Nanobody mutations against a phage head-tail connector protein

The starting design is a 126-residue nanobody whose three CDR loops sit against a largely helical face of its target, a phage head-tail connector protein from Bacillales.

Target sequence: MNLQELKIRLKINDSSQDEKLEVDLEDAISYVQEYCHNDFKEGFPSTVKRAIALIVKSMNENSNVSSQSLGDMSKSFFEGATMKEAHCYLKSYRKARFL

Starting nanobody: AVQLQASGGGFVQPGGSLRLSCAASGFFFFLRSMGWFRQAPGKEREFVSAISWDGGSTYYADSVKGRFTISRDNSKNTVYLQMNSLRAEDTATYYCARLLIVNYGYRISLSDVSVWGQGTQVTVSS

Co-folded model of the target and the binder:
Amino acid sequence: MNLQELKIRLKINDSSQDEKLEVDLEDAISYVQEYCHNDFKEGFPSTVKRAIALIVKSMNENSNVSSQSLGDMSKSFFEGATMKEAHCYLKSYRKARFL
Amino acid sequence: AVQLQASGGGFVQPGGSLRLSCAASGFFFFLRSMGWFRQAPGKEREFVSAISWDGGSTYYADSVKGRFTISRDNSKNTVYLQMNSLRAEDTATYYCARLLIVNYGYRISLSDVSVWGQGTQVTVSS
């Protein structure tokens, strides 16, 4: 999944945030690969790409949270409706973790 | 800008302990796996330890298992390396790293690093 595909899914029509979106996309992809225990070397399924886009959307919803002293910042991110929807799409792709 | 600032290095005698810290900024730290690498003079940089985004999985090079412990505090955007029972061969510059992915099926290497931090020197006097 690349930046152009992300922008189409999020209906972003300009380039003003491209550098931020590239970083957010990289972070979202890494999270999905780790969450699913799968690097998706043969390509991301469309459902997984939808989840990646939702995670980037969730990042944008949380982009102005600046306090590092709030110990629950990660908790509020994962409890948000957008992240819960993303996780619903990812459930069936999650491989068992091996020791 | 993405930044990784390692600290906590120093001089220590064999059998001693040090705790390294790496403060991260410019990305969503709590979504990213992190690691430690080291490079002794005249040698290639080598993997030391890695930790998953949630702290649920940890990985260690065989040479440090049982002596080093990686941890993270997502509220402080910081990853730590507790180094116990230090030996002369642990002398190196230690680098904090942001990882592309941690794959359970293969060895973690330099190609898995997306961003390198500044190094911190650890010297173990024999």

CDR1 meets the target's acidic Glu26 and Asp27 and a hydrophobic patch around Tyr31, Met59, Phe77 and Phe78. CDR2 shares that patch, while CDR3 runs past the target's Ser30 and Glu34 to the loop at His37. Numbering is sequential along each chain and follows no antibody scheme.

All structures and mutation effects here are computed predictions, not measurements. Each design mutates one nanobody residue in the parent, the best design so far.

Problem: In CDR1, Phe28 rests on the target's Met59 and makes a backbone hydrogen bond to Asp27. Would phenylalanine 28 to leucine be considered affinity-maturing?

Solution: No, it erodes predicted affinity. No reliable pose emerges, but leucine may cover the methionine less well than a ring does.

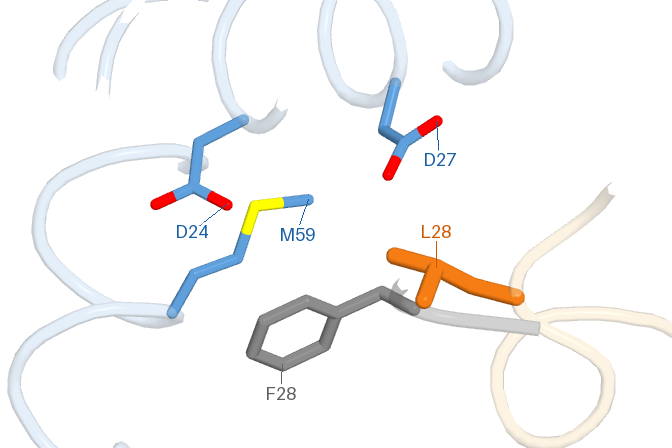
Phenylalanine 28 to leucine, with the old side chain gray, the new one orange, and target Asp24, Asp27 and Met59 blue. Each close-up shows one of several predicted models, with close polar atoms joined by dashes; the text counts only contacts that most of the models share.

Problem: Phe30 in CDR1 lies against the target's Met73, Ser74, Phe77 and Phe78. If built, would the phenylalanine 30 to tyrosine variant bind better than the parent?

Solution: Probably not; they are predicted to be about even. Tyrosine keeps all those partners except Met73, and the binder's Tyr104 leaves target His37. The shared ring seems to do the work.

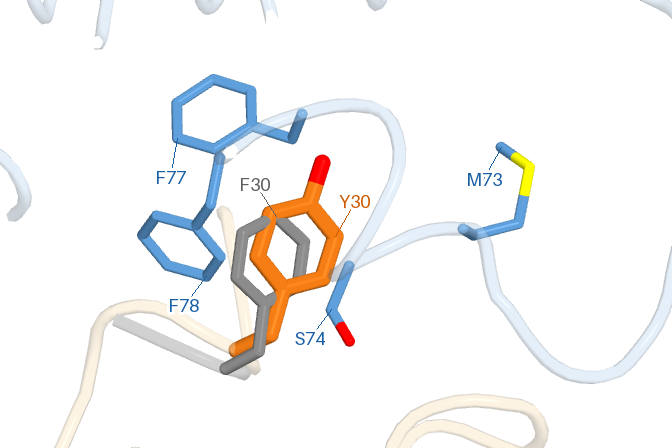
Phenylalanine 30 to tyrosine beside target Met73, Ser74, Phe77 and Phe78.

Problem: Arg32 in CDR1 forms salt bridges with the target's Glu26 and Asp27 and a hydrogen bond with Ser30. Is arginine 32 to alanine better, worse or a tie?

Solution: Worse, by prediction. The binder's placement becomes uncertain, plausibly because a methyl group has neither the charge nor the reach to engage those acids.

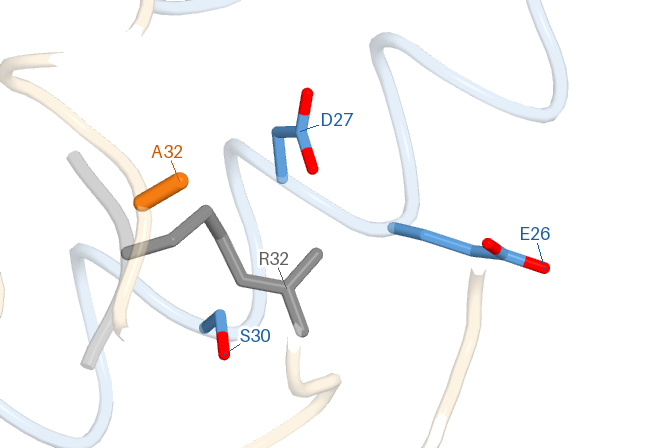
Arginine 32 to alanine beside target Glu26, Asp27 and Ser30.

Problem: Tyr104 in CDR3 leans on the target's His37 and Arg97, hydrogen bonding to the latter. Does tyrosine 104 to tryptophan leave affinity intact?

Solution: Yes, predicted affinity is intact. Tryptophan touches both residues without the hydrogen bond, and the binder's Arg32 loses its bridge to target Glu26. The broader ring may offset these losses.

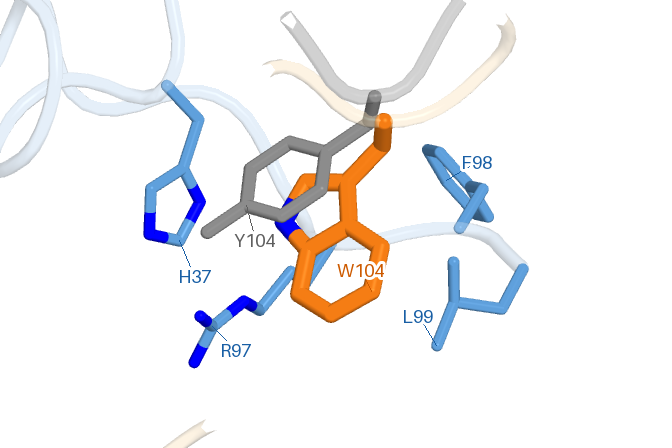
Tyrosine 104 to tryptophan near target His37, Arg97, Phe98 and Leu99.

Problem: The parent's Arg32 pairs with target Glu26 and Asp27. Is arginine 32 to histidine worth pursuing for binding?

Solution: No, it is predicted to bind worse, with no dependable pose. Histidine is shorter and mostly neutral, so this result, like alanine's, suggests a need for a long, positive side chain.

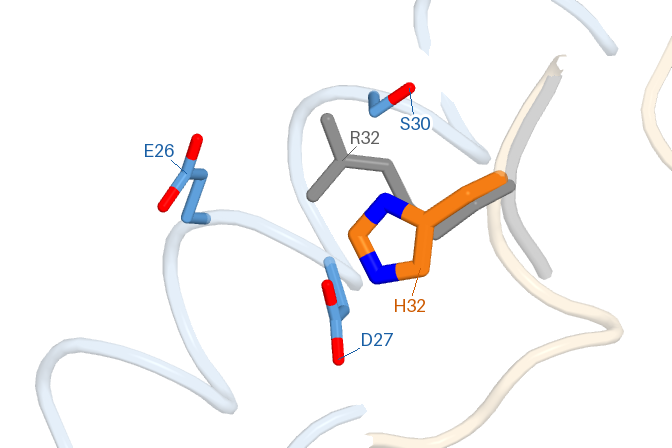
Arginine 32 to histidine, overlaid on the parent's pose, with target Glu26, Asp27 and Ser30.

Problem: Ser57 in CDR2 hydrogen bonds to the target's Arg97. Would serine 57 to aspartate mature affinity?

Solution: No, computed affinity stays flat. Aspartate makes a salt bridge with Arg97, but the binder's Tyr104 stops packing against target His37 and Arg97. Gain and loss may cancel.

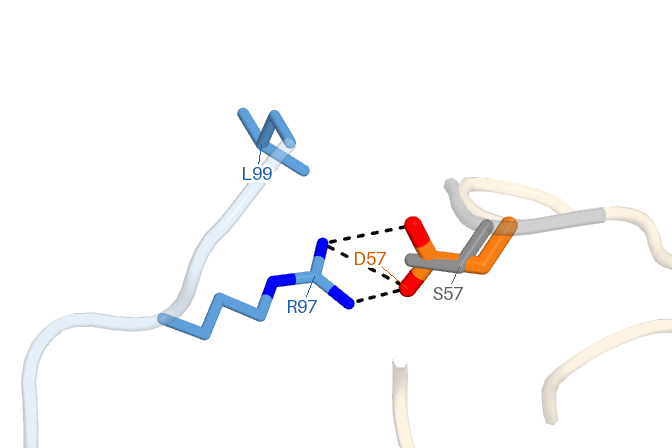
Serine 57 to aspartate near target Arg97 and Leu99.

Problem: Phe27 in CDR1 only grazes the target's Val23 and Asp27. Would a phenylalanine 27 to lysine variant beat the parent at binding?

Solution: Probably not; it is expected to fall short, and its pose is unresolved. Such light contacts do not explain the loss, though the ring may help shape CDR1.

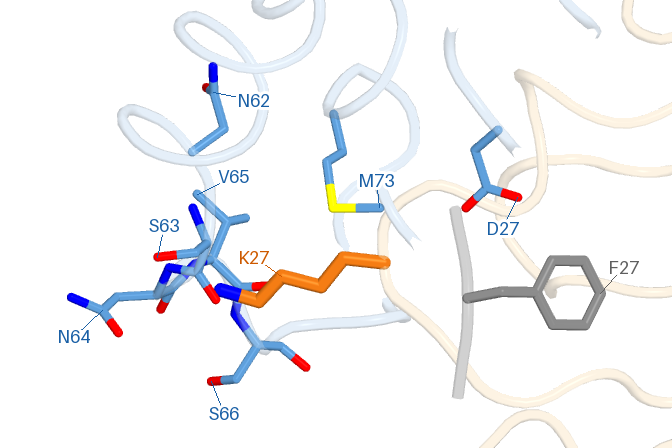
Phenylalanine 27 to lysine, overlaid on the parent's pose, with target Asp27, Asn62 through Ser66, and Met73.

Problem: The binder's Arg98, in CDR3, forms a salt bridge with target Glu26. Which tag fits arginine 98 to phenylalanine: better, worse or tie?

Solution: Worse, as modelled. No clear binding arrangement appears, probably because an uncharged ring cannot replace arginine as the glutamate's partner.

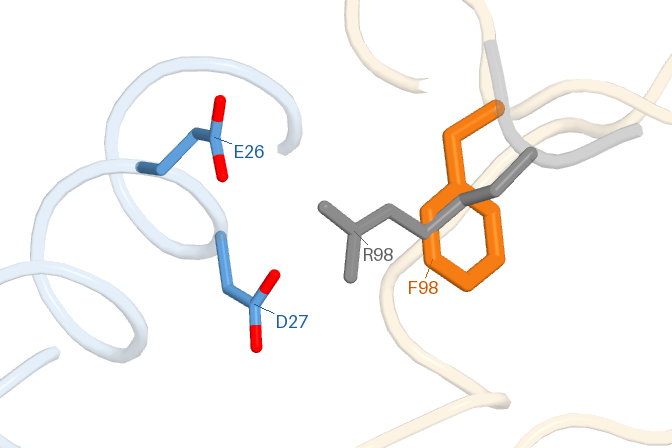
Arginine 98 to phenylalanine beside target Glu26 and Asp27.

Problem: The binder's Leu99, in CDR3, just brushes target Ser30. Does leucine 99 to phenylalanine leave affinity unchanged?

Solution: No, predicted affinity rises greatly, and this design becomes the parent. Phenylalanine also just brushes Ser30, while the binder's Trp53 loses contact with target Glu34. The contacts do not account for the gain; perhaps the larger ring braces CDR3.

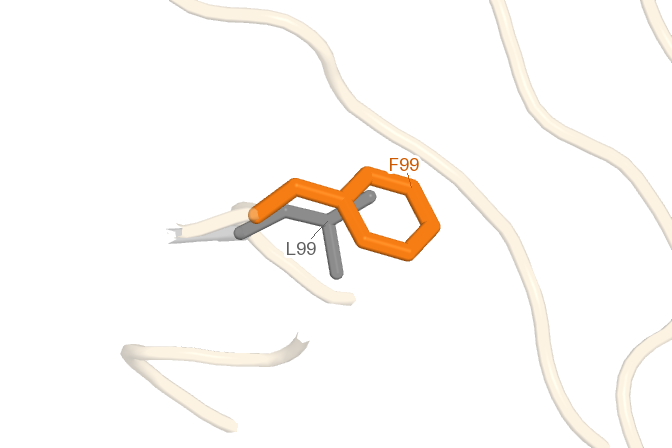
Leucine 99 to phenylalanine, with no target residue close enough to draw.

Problem: Phe28 now touches target Met59 and Met73 and keeps its backbone bond to Asp27. Is phenylalanine 28 to asparagine worth pursuing?

Solution: Not for binding, which is predicted to stay about the same. Asparagine retains the backbone bond and the Met59 contact, and adds hydrogen bonds to target Asp24 and Asp27. These may compensate for the missing ring.

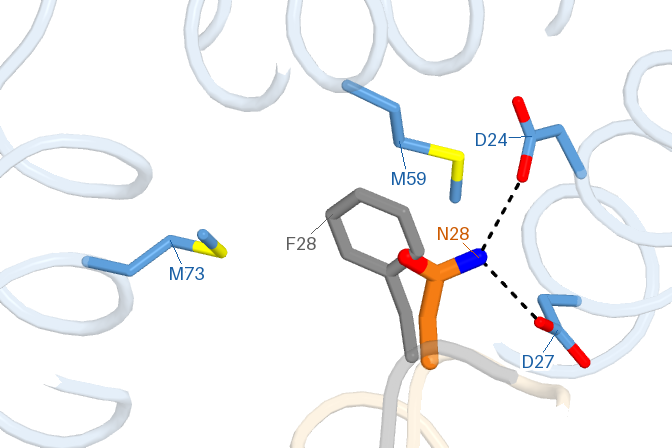
Phenylalanine 28 to asparagine among target Asp24, Asp27, Met59 and Met73.

Problem: Phe27 still skims target Val23 and Asp27. Would phenylalanine 27 to isoleucine count as affinity-maturing?

Solution: No, it sharply erodes predicted affinity and leaves no trustworthy pose. Hydrophobicity alone appears insufficient here, so the flat shape of the ring may matter.

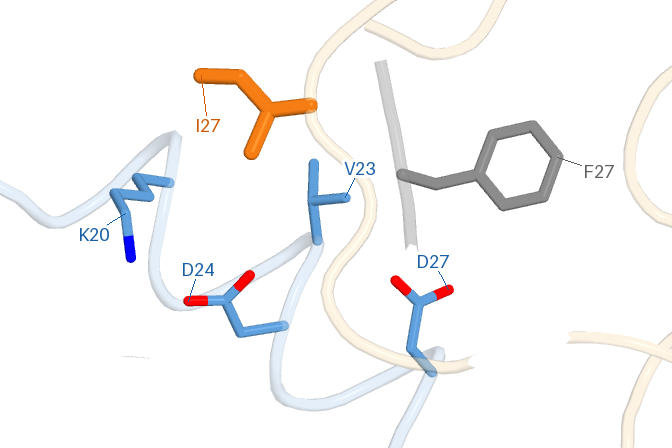
Phenylalanine 27 to isoleucine, overlaid on the parent's pose, with target Lys20, Val23, Asp24 and Asp27.

Problem: The parent's Phe28 sits against target Met59 and Met73. If built, would phenylalanine 28 to tyrosine outdo the parent?

Solution: Probably not; its predicted binding falls short. Tyrosine contacts target Asp27 and Met59 and hydrogen bonds to the Met59 backbone. However, it gives up Met73, and the binder's Leu31 loses Met59, so the new bond may cost more in packing than it returns.

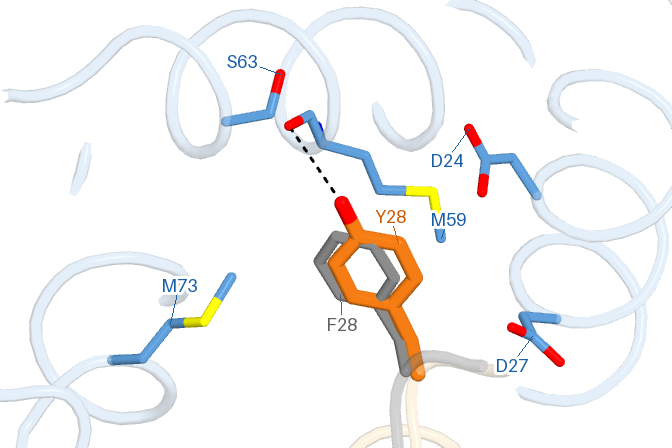
Phenylalanine 28 to tyrosine among target Asp24, Asp27, Met59, Ser63 and Met73.

Problem: Phe27 makes only glancing contact with target Val23 and Asp27. Is phenylalanine 27 to tyrosine better, worse or a tie?

Solution: Far worse, by prediction, with no settled pose. Even an added hydroxyl is disfavored, hinting that the ring occupies a snug nonpolar space within the binder.

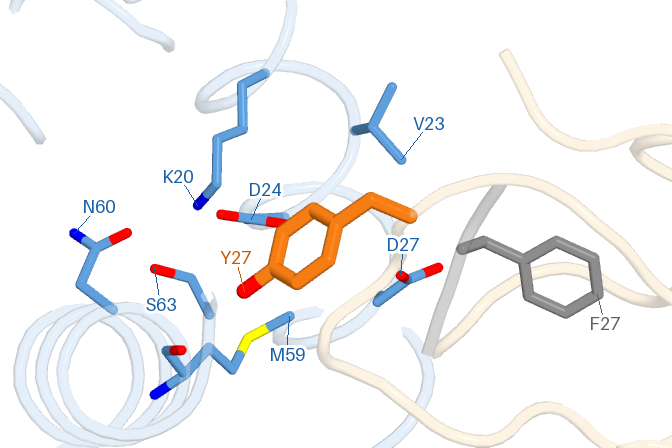
Phenylalanine 27 to tyrosine, overlaid on the parent's pose, with target residues including Val23, Asp24, Asp27 and Met59.

Problem: Trp53 in CDR2 nestles against the target's Tyr31 and Phe78. Does tryptophan 53 to arginine leave affinity intact?

Solution: No, computed affinity drops steeply, and the new contacts cannot be assigned. A flexible, charged chain is probably a poor substitute for a broad ring among aromatic neighbors.

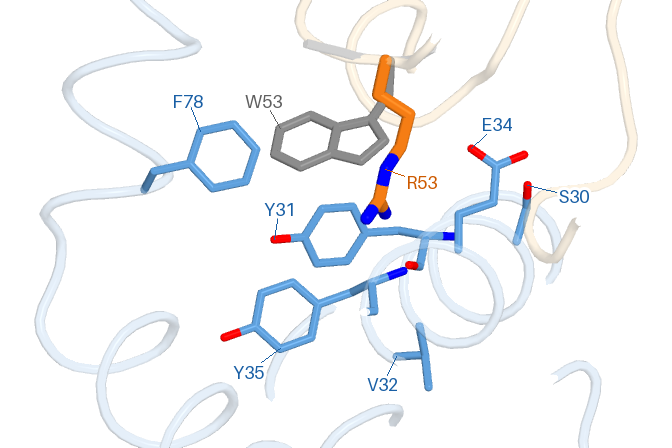
Tryptophan 53 to arginine, overlaid on the parent's pose, with target residues including Tyr31, Glu34 and Phe78.

Problem: At the same contact with target Tyr31 and Phe78, is tryptophan 53 to valine worth pursuing?

Solution: No, it is predicted to bind far worse and cannot be placed reliably. Valine is nonpolar but likely too small to span both target rings.

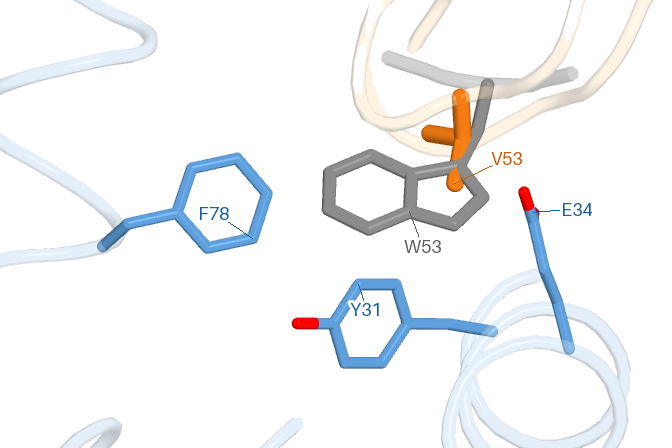
Tryptophan 53 to valine beside target Tyr31, Glu34 and Phe78.

Problem: Ser33 in CDR1 hydrogen bonds to the target's Glu34. Would serine 33 to threonine mature affinity?

Solution: No, modelled affinity falls heavily, and the pose is in doubt. Threonine keeps a hydroxyl, so its extra methyl may crowd the site or turn that hydroxyl away.

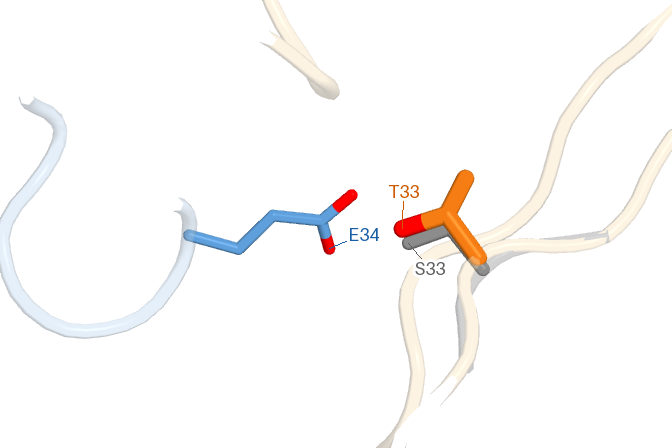
Serine 33 to threonine, overlaid on the parent's pose, with target Glu34.

Problem: The parent's Trp53 covers target Tyr31 and Phe78. Would a tryptophan 53 to alanine variant beat it at binding?

Solution: Probably not; it is expected to fall far short, with no convincing pose. Together with arginine and valine, this suggests that the site needs a large aromatic surface.

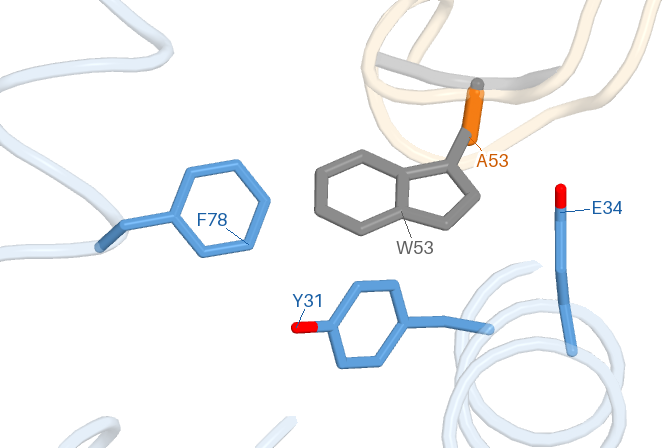
Tryptophan 53 to alanine beside target Tyr31, Glu34 and Phe78.

Problem: Leu100 in CDR3 hydrogen bonds through its backbone to target Ser30. Which tag fits leucine 100 to lysine: better, worse or tie?

Solution: Better, as computed, and the mutation joins Phe99 in the parent. The backbone bond persists and no new contact explains the gain. Lysine's charge may suit the acidic surface around target Glu26 without a steady salt bridge.

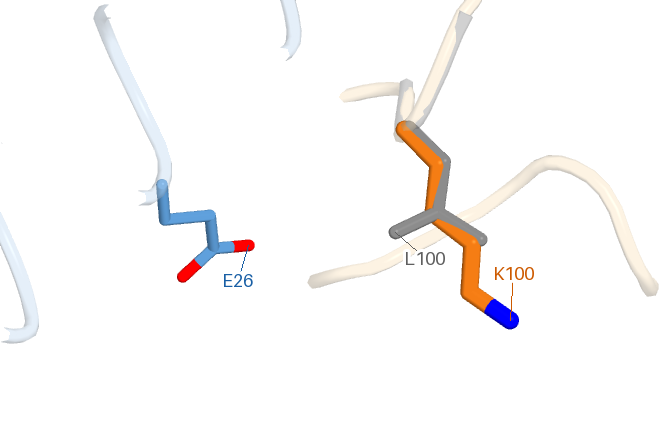
Leucine 100 to lysine near target Glu26.

Problem: In this parent, Tyr104 of CDR3 has no lasting contact with the target. Does tyrosine 104 to leucine leave affinity unchanged?

Solution: No, predicted affinity increases, and the mutation is kept. Leucine settles against the target's His37, Asn38 and Asp39. The binder's Asn103 gains a hydrogen bond to His37, while its Leu31 loses contact with target Asp27. The smaller side chain may let CDR3 fit closer to the target's loop.

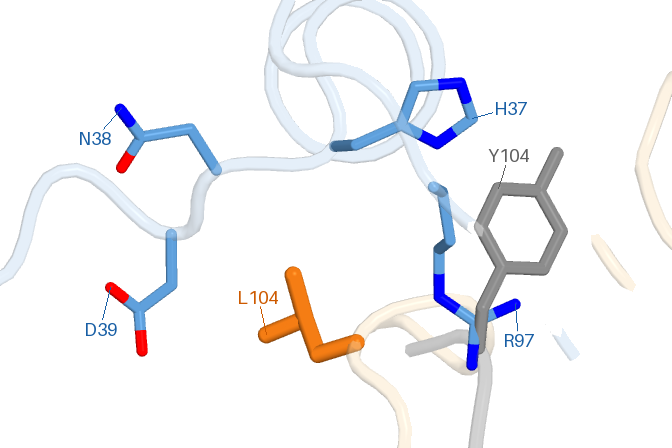
Tyrosine 104 to leucine, with the old binder overlaid on the new pose, near target His37, Asn38, Asp39 and Arg97.

The best design overall combines leucine 99 to phenylalanine, leucine 100 to lysine and tyrosine 104 to leucine, all in CDR3. It is predicted to bind far better than the start, with moderate confidence in the modelled interface.

Final nanobody: AVQLQASGGGFVQPGGSLRLSCAASGFFFFLRSMGWFRQAPGKEREFVSAISWDGGSTYYADSVKGRFTISRDNSKNTVYLQMNSLRAEDTATYYCARFKIVNLGYRISLSDVSVWGQGTQVTVSS

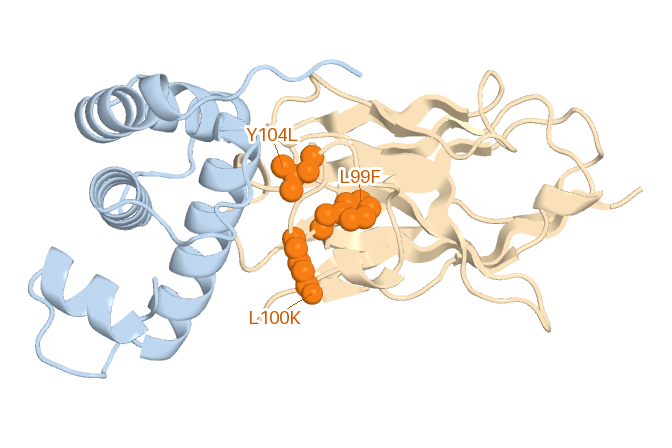
The final complex, with the target pale blue, the binder pale orange and the mutated side chains as orange spheres.

The predictions favor a binder that brings positive charge to the target's Glu26 and Asp27, through Arg32 and Arg98 with Lys100 nearby. They favor the binder's Phe30, Leu31 and Trp53 over the hydrophobic patch, and its small Ser33 against target Glu34. In CDR3, backbone bonds from positions 100 and 102 hold the target helix, phenylalanine is preferred to leucine at 99, and Asn103 and Leu104 engage the target's His37 loop.

The predictions disfavor removing either arginine, shrinking or charging Trp53, branching Ser33, or replacing Phe27, however slight its target contact. Position 28 accepts phenylalanine or asparagine but fares worse with leucine or tyrosine. An added hydrogen bond or salt bridge brings no predicted gain in the designs at positions 28 and 57, where packing is lost alongside it.